The target was a MoaD/ThiS family protein from an Aerophobetes bacterium.

Target sequence: MKVKVQLRLLKVNDDVEIELKESSTIRHLLEKLVSIYGDDLKKLIYSTRQRFGVMAIVNGERSKLDQKLKHKDELLLILPVVGG

Starting minibinder sequence: DLYDELMEKFDDKKARQWFLKYIAEFLILAYEEYGLELTSKDTRRFANTFLKYIQNAKKKGEPLTEKVMRKLYRKAAREFLKEYFSQ

Co-folded model of the target and the binder:
């Protein structure tokens, strides 16, 4: 299956289409993105101050890392909103 | 939280995604162009300014297309920066 990803992170600002196995999760997508973008993305995802340094939005809705993706899903990866 | 509050402002899932995308783009712009690491208070203030322009466009009957959202983002960004640097 293919998904569209808009990365809007410091040092990683890009639009990309990713091919995944059926029933892949957002965690699987993040692992594949780390293989493409390297340490710049890895450090953002695995921030030691917080569990996850990124927020995933799928088709306009906030998602969890164990959420399964579907063909033609559109993802936005952003820095977490500071505050709350 | 702030995210849940902002998401409740939109029925349209594409408008939500564009709204959040442009907020993220503004944070990147502020850092890259001006060296500013915006606080959560500043981020909320920008988001509220952007929401205000969106509400005004809806009152005028403008559809919330990506093009309209980009225009409103640019207005909000200019207004925020003008105010920020006048303090």
């Amino acid at each position: 299956m293919k998904v569209k990803v808009q990365l809007r992170l410091l040092k990683v600002n890009d639009d990309v289409e990713i091919e995944l196995k059926e029933s892949s999760t957002i965690r699987h997508l993040l692992e594949k993105l780390v293989s493409i973008y390297g340490d710049d993305l890895k450090k953002l995802i695995y921030s030691t101050r917080q569990r996850f340094g990124v927020m995933a939005i799928v088709n306009g809705e906030r998602s969890k890392l164990d959420q399964k993706l579907k063909h033609k899903d559109e993802l936005l990866l952003i820095l977490p909103v500071v505050g709350g | 939280d702030l995210y849940d509050e902002l998401m409740e402002k939109f029925d349209d899932k594409k408008a939500r995604q564009w709204f959040l995308k442009y907020i993220a783009e503004f944070l990147i712009l502020a850092y890259e162009e001006y060296g500013l690491e915006l606080t959560s208070k500043d981020t909320r203030r920008f988001a509220n300014t952007f929401l205000k322009y969106i509400q005004n466009a809806k009152k005028k009957g403008e559809p919330l297309t990506e093009k309209v959202m980009r225009k409103l983002y640019r207005k909000a960004a200019r207004e925020f920066l003008k105010e920020y640097f006048s303090q």

All structures and effects on binding described here were computed with a model, not measured.

The first variant combined Leu27Arg, Lys82Glu and Ser86Ala in the binder, and predicted affinity increased. Leu27, in helix 2, had made no lasting contact, whereas arginine hydrogen-bonded to the backbone of target Leu79 and packed against target Val81. Binder Asp1 also gained a hydrogen bond to the Val81 backbone. Positions 82 and 86, in helix 4, stayed out of the interface, so the long, hydrogen-donating arginine was the likeliest contributor. This variant became the working design.

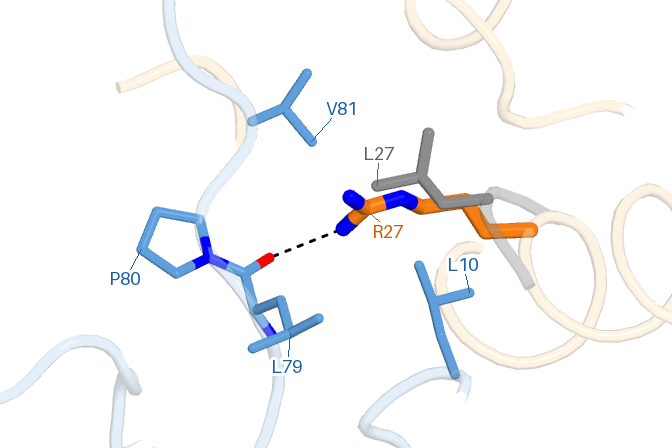
Leu27Arg beside target Leu79 and Val81, with the old side chain gray, the new one orange and target residues blue. In every panel, a dashed line is a polar contact in that particular model; a bond that most other predictions lack is treated as absent in the text.

Tyr3Trp, Arg16Glu and Ala24Asp made the modelled interaction much weaker, leaving no reliable binding pose. Tyr3, in helix 1, had rested on target Met55, Ile78 and Val81. In helix 2, Arg16 had bonded to the backbone of target Gly60, and Ala24 had sat against target Arg8 and Ile78. A larger ring and a carboxylate may both have fitted poorly around Ile78.

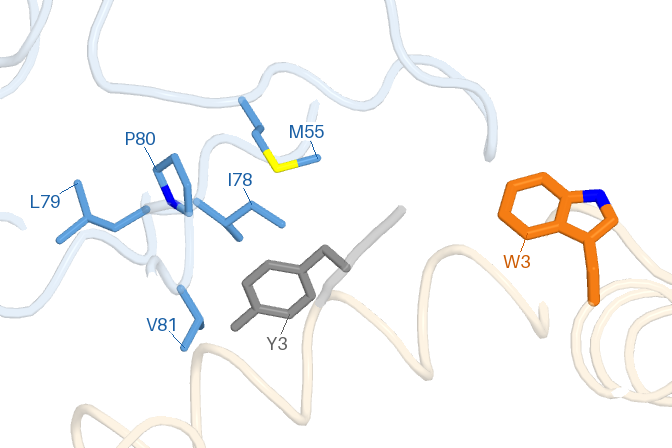
Tyr3Trp laid onto the earlier pose, near target Met55, Ile78 and Val81.

The variant with Asp4His, Arg16Ile and Gln17Glu was far inferior by the score. His4 lost the salt bridge to target Arg62, and Ile16 lost the hydrogen bond to target Gly60. Glu17 still bonded to the target backbone at Asn59 and Gly60, but no longer at Glu74, plausibly because a carboxylate lacks the hydrogen donor of an amide.

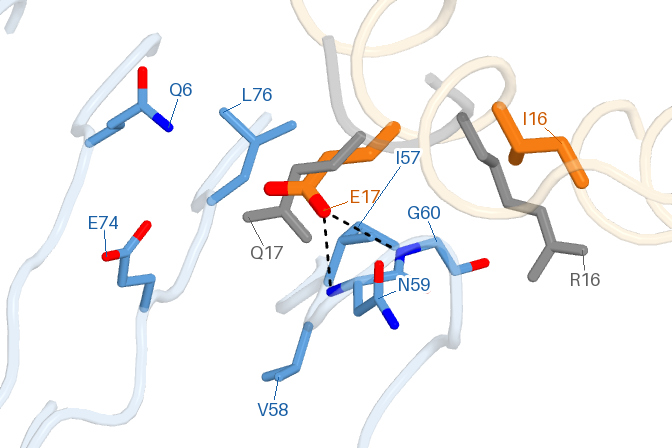
Gln17Glu and Arg16Ile with target Asn59, Gly60 and Glu74.

With Arg16Lys, Gln17Arg and Ala24Val, predicted affinity decreased sharply, and the binder could not be placed with confidence. Gln17 had fitted against target Asn59, Gly60 and Leu76, where arginine may have been unable to reproduce its backbone bonds. Branched valine may also have crowded target Arg8 and Ile78.

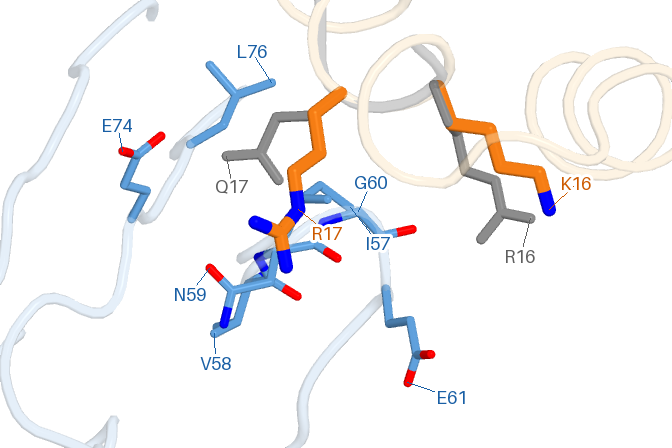
Gln17Arg and Arg16Lys laid onto the earlier pose, near target Asn59, Gly60 and Leu76.

Tyr3Ser, Leu20Arg, Glu25Leu and Tyr31Val were computed to be highly unfavorable, with no dependable pose. The changes removed the ring at position 3, put a charge where Leu20 had touched hydrophobic target Ile57, and took away the acid paired with target Arg8. Tyr31 had only grazed target Leu10 and Lys11, so it probably mattered less.

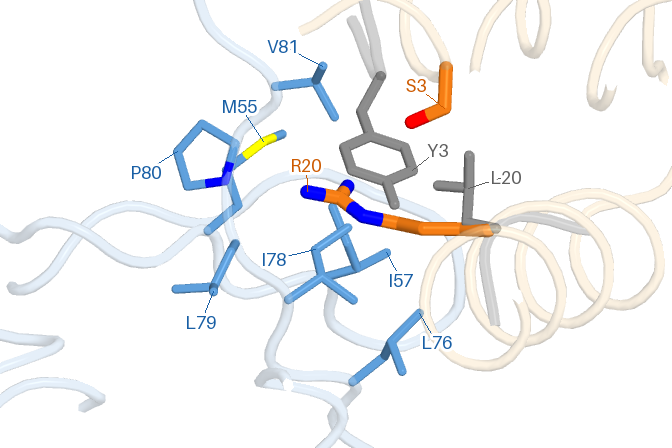
Tyr3Ser and Leu20Arg laid onto the earlier pose, near target Met55, Ile57 and Ile78.

Tyr3Ala, Ile28Tyr and Ser40Leu greatly weakened the modelled interaction. Ala3 still reached target Met55 but not Ile78 or Val81, suggesting that a methyl group covered too little of this hydrophobic patch. Tyr28 kept isoleucine's contacts with target Leu10 and Asn13 but lost Arg8. Position 40, in helix 3, only brushed the target's C-terminal tail before and after.

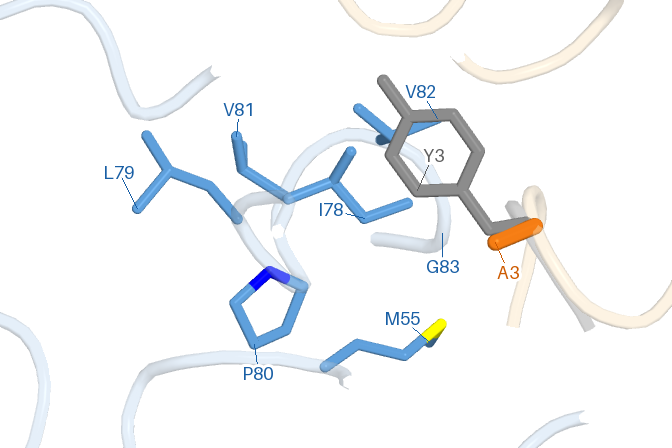
Tyr3Ala with target Met55, Ile78 and Val81.

Asp1Asn, Lys13Val and Glu25Gln brought a large decrease in predicted affinity. Asn1 lay against target Pro80 and Val82 without aspartate's bond to the Val81 backbone. Val13 touched target Gly60 instead of forming a salt bridge with Glu61, and Gln25 reduced the salt bridge with target Arg8 to a hydrogen bond. Lost charge pairing was a plausible cause.

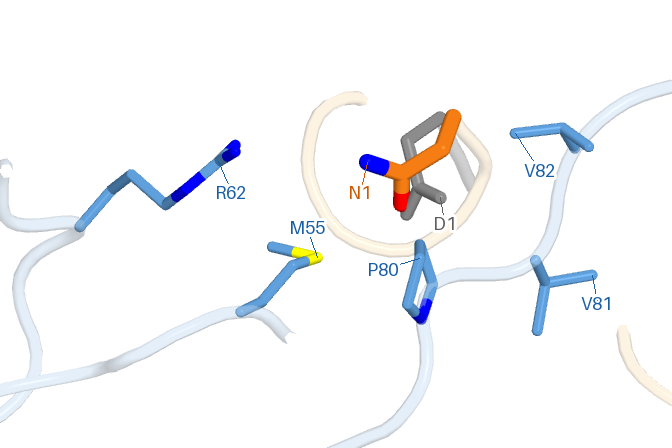
Asp1Asn with target Pro80, Val81 and Val82.

The combination of Lys21Tyr, Glu25Ser and Arg27Phe scored far below the working design. Tyr21 kept lysine's contact with target Leu76 and added Gln6 and Arg8, and both Tyr21 and Ser25 hydrogen-bonded to that arginine. However, the salt bridge to it was gone, and Phe27 leaned on target Leu10 instead of bonding to Leu79. The added packing apparently did not compensate.

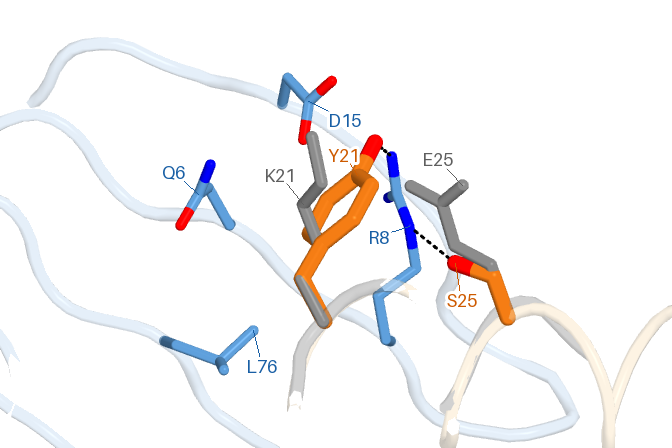
Lys21Tyr and Glu25Ser with target Gln6, Arg8 and Leu76.

Leu2Phe, Asp4Glu and Arg27Trp were computed to be unfavorable. Phe2 lost leucine's contact with target Val81, and Glu4, despite its unchanged charge, did not keep the salt bridge to target Arg62. Trp27 lay against target Leu10 and Val82 but, like phenylalanine, gave up the backbone bond to Leu79.

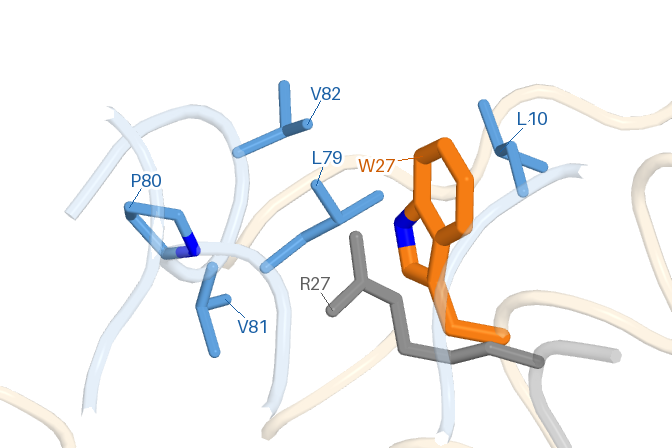
Arg27Trp with target Leu10, Leu79 and Val82.

Lys21Met, Glu32Lys and Ser40Ala left predicted affinity about the same. Met21 retained target Leu76 and added Arg8, while Ala40 settled against target Gly84. Position 32 only skimmed target Leu10 and Asn13 with either charge, which may explain why the reversal was tolerated. The changes were not kept.

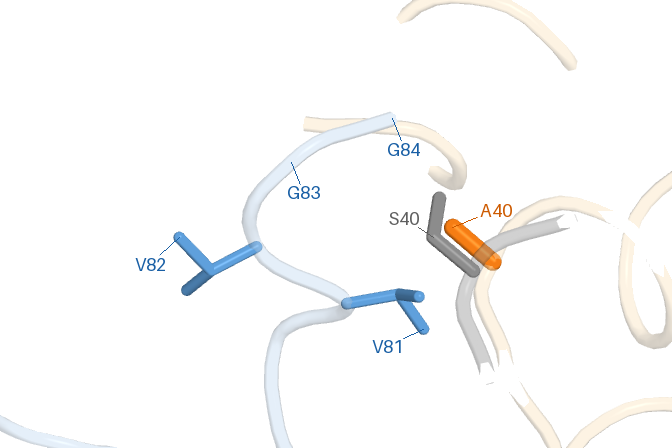
Ser40Ala with target Val81 through Gly84.

With Gln17Asn, Leu20Phe, Ala24Arg and Glu25Lys, all in helix 2, the modelled interaction became much weaker and the pose uncertain. Asparagine shortened the amide's reach toward the target backbone, and phenylalanine added bulk where leucine had met target Ile57. Positions 24 and 25 had both contacted target Arg8, which would be expected to repel their new positive charges.

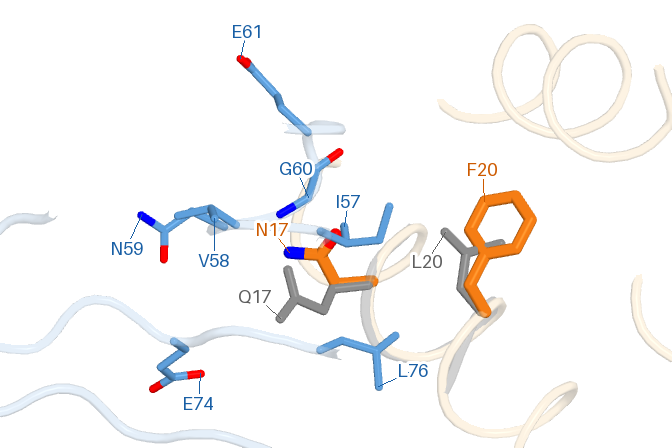
Gln17Asn and Leu20Phe laid onto the earlier pose, near target Ile57, Asn59 and Gly60.

Tyr3Gly, Glu25Trp and Ser40Leu gave a far inferior variant by the score, again without a trustworthy pose. Glycine left no side chain for the patch around target Met55 and may have loosened helix 1. Tryptophan could not replace the charge that had paired with target Arg8.

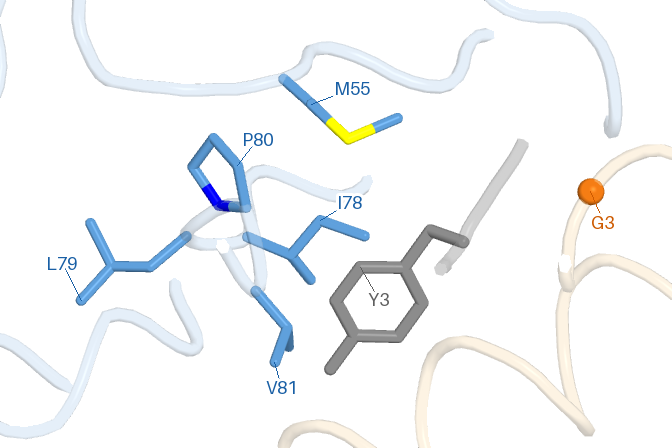
Tyr3Gly laid onto the earlier pose, near target Met55, Ile78 and Val81.

After Gln17Met, Ala24Asp and Ser40Trp, predicted affinity fell steeply, and no well-defined complex emerged. Methionine lacked the amide that had bonded to target Asn59, Gly60 and Glu74, and aspartate put a charge where alanine had touched target Ile78. Either could have been responsible, as could the bulky tryptophan near the target's tail.

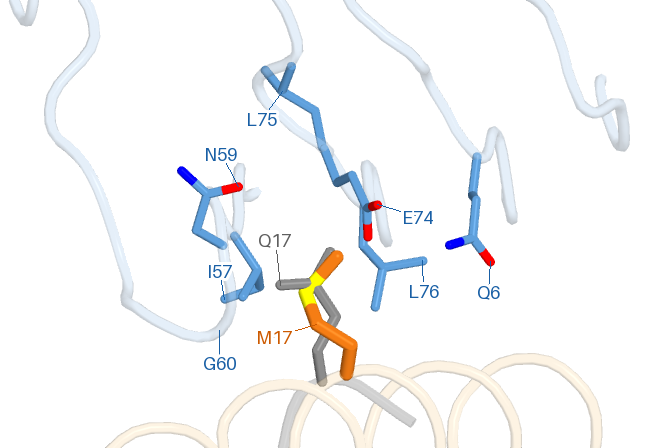
Gln17Met with target Asn59, Gly60 and Glu74.

Asp1Leu, Leu2Phe and Ile28His were computed to be strongly unfavorable. Leu1 lost the hold on target Pro80 and Val81, although Phe2 stayed against Val81. His28 formed hydrogen bonds to target Asn13 and the Leu10 backbone but no longer touched Arg8. The new bonds seemingly did not outweigh the losses.

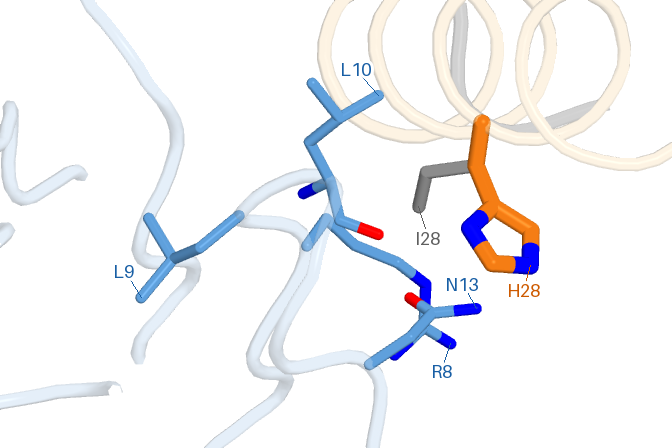
Ile28His with target Arg8, Leu10 and Asn13.

Leu2Val, Glu25Asp and Ile28Val made the modelled interaction stronger. Each shortened a side chain while preserving its chemistry: Val2 still touched target Val81, Asp25 kept the salt bridge to target Arg8, and Val28 stayed against target Arg8 and Asn13, though not Leu10. Binder Gln17 gained packing and a backbone bond at target Ile57, so the smaller residues may have let helix 2 seat differently. This became the working design.

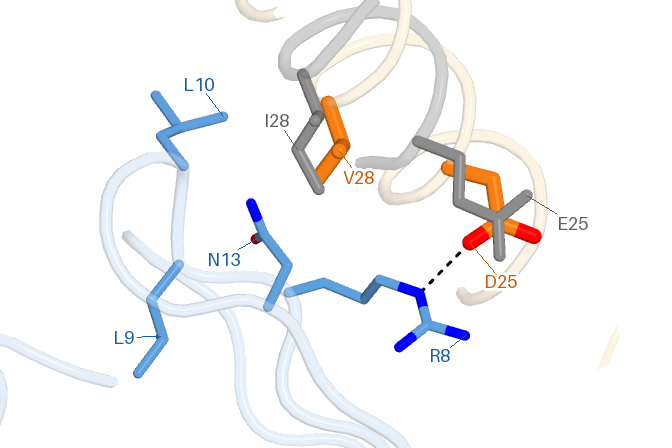
Ile28Val and Glu25Asp with target Arg8, Leu10 and Asn13.

The variant with Lys21Arg, Tyr31Phe and Ser40Ala was roughly equivalent by the score. Arg21 lay on target Gln6 and Leu76 as lysine had, and Phe31 kept target Leu10 while adding Lys11. Ala40 traded serine's hydrogen bond to the backbone of target Gly83 for packing there. These changes were not carried forward.

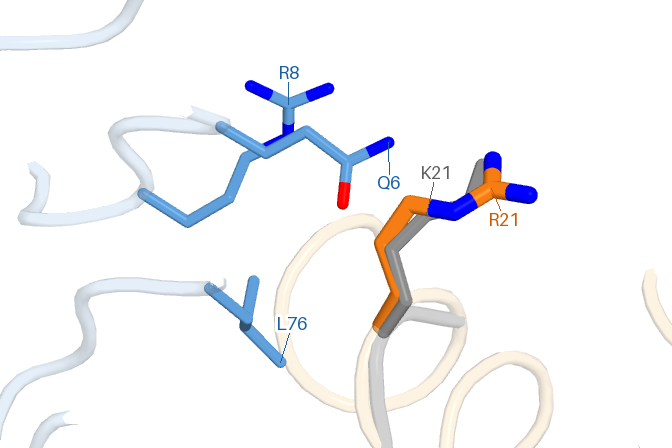
Lys21Arg with target Gln6, Arg8 and Leu76.

With Leu6Tyr, Tyr31Phe, Tyr34Phe and Ser40Ala, predicted affinity increased, and the variant became the working design. Phe31 remained on target Leu10, Ala40 again packed against target Gly83, and binder Val2 gained a backbone-to-backbone bond with target Val81. All of this had also appeared in the previous variant, and positions 6 and 34 made no lasting target contact, so the contacts did not clearly explain the gain.

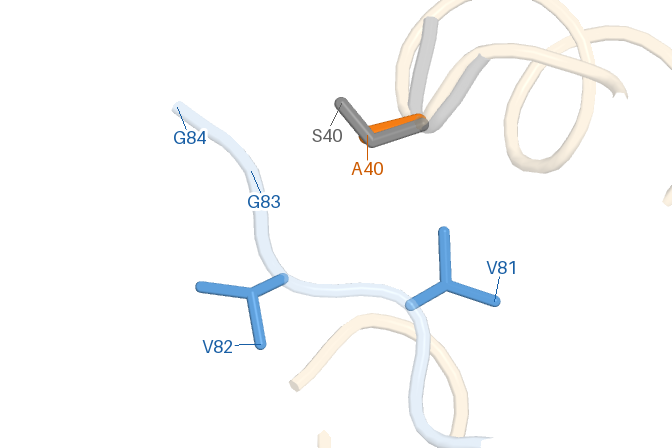
Ser40Ala beside target Val82, Gly83 and Gly84.

Gln17Leu, Leu20Val and Thr43Ile weakened the modelled interaction. Leu17 and Val20 both rested on target Leu76, and Ile43, in helix 3, kept threonine's contact with target Val81. Leucine could not make glutamine's bonds to the target backbone at Ile57, Asn59 and Gly60, probably the main cost.

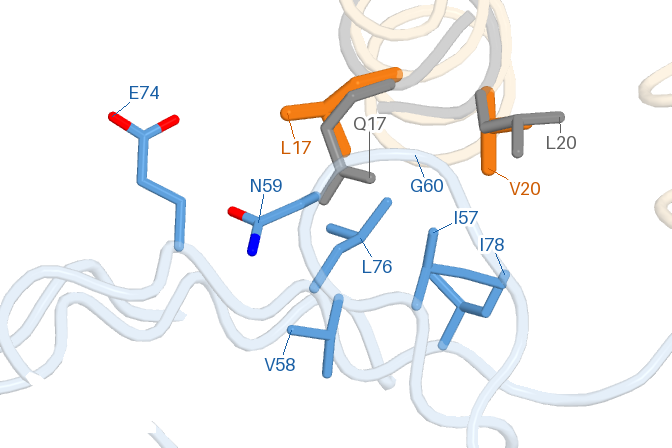
Gln17Leu and Leu20Val with target Ile57, Asn59, Gly60 and Leu76.

Tyr3His, Arg16Lys and Leu20His were computed to be very unfavorable, and the binder's placement became unreliable. Histidine offered a smaller, more polar ring to target Met55, Ile78 and Val81, and brought polarity near target Ile57 and Leu76, which Leu20 had lightly touched. Lysine may also have failed to reproduce arginine's bond to target Gly60.

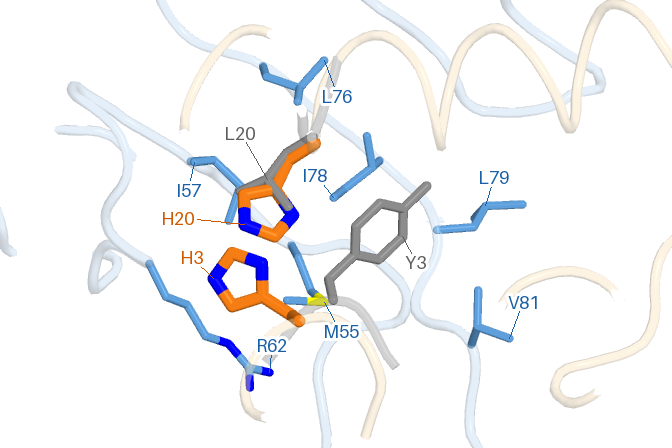
Tyr3His and Leu20His laid onto the earlier pose, near target Met55, Ile57 and Ile78.

The best design carried Leu2Val, Leu6Tyr, Glu25Asp, Leu27Arg, Ile28Val, Tyr31Phe, Tyr34Phe, Ser40Ala, Lys82Glu and Ser86Ala. It was far superior to the start by the score, with a confidently predicted interface.

Final sequence: DVYDEYMEKFDDKKARQWFLKYIADFRVLAFEEFGLELTAKDTRRFANTFLKYIQNAKKKGEPLTEKVMRKLYRKAAREFLEEYFAQ

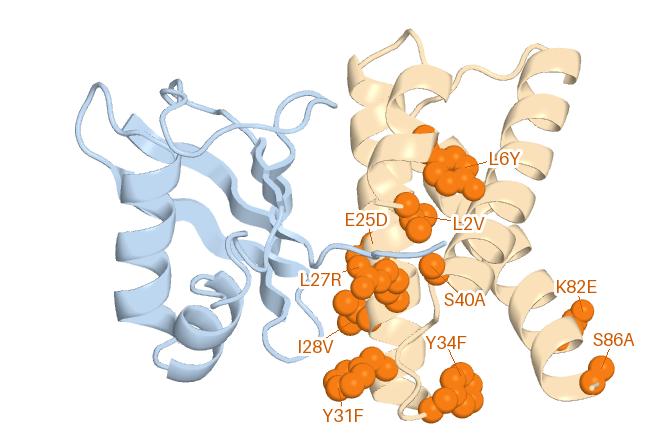
The final complex, with the target pale blue, the binder pale orange and side chains that differ from the start as orange spheres.

Because changes always came in groups, preferences at single positions remained inferences. The predictions favored a binder that hydrogen-bonded to the target's backbone: Gln17 and Arg16 around target Gly60, Arg27 at target Leu79, and Asp1 at target Val81. They also favored Tyr3 on the hydrophobic patch of target Met55, Ile78 and Val81, an acid at position 25 facing target Arg8, and Lys13 and Asp4 opposite target Glu61 and Arg62. Compact nonpolar side chains suited the positions around these, with alanine at 24, leucine at 20 and valine at 2 and 28, while 21, 31, 32 and 40 tolerated some variation. The predictions disfavored variants that replaced Tyr3 or Gln17, enlarged Ala24, removed the negative charge at 25, or put aromatic rings at 2, 20, 27 or 28.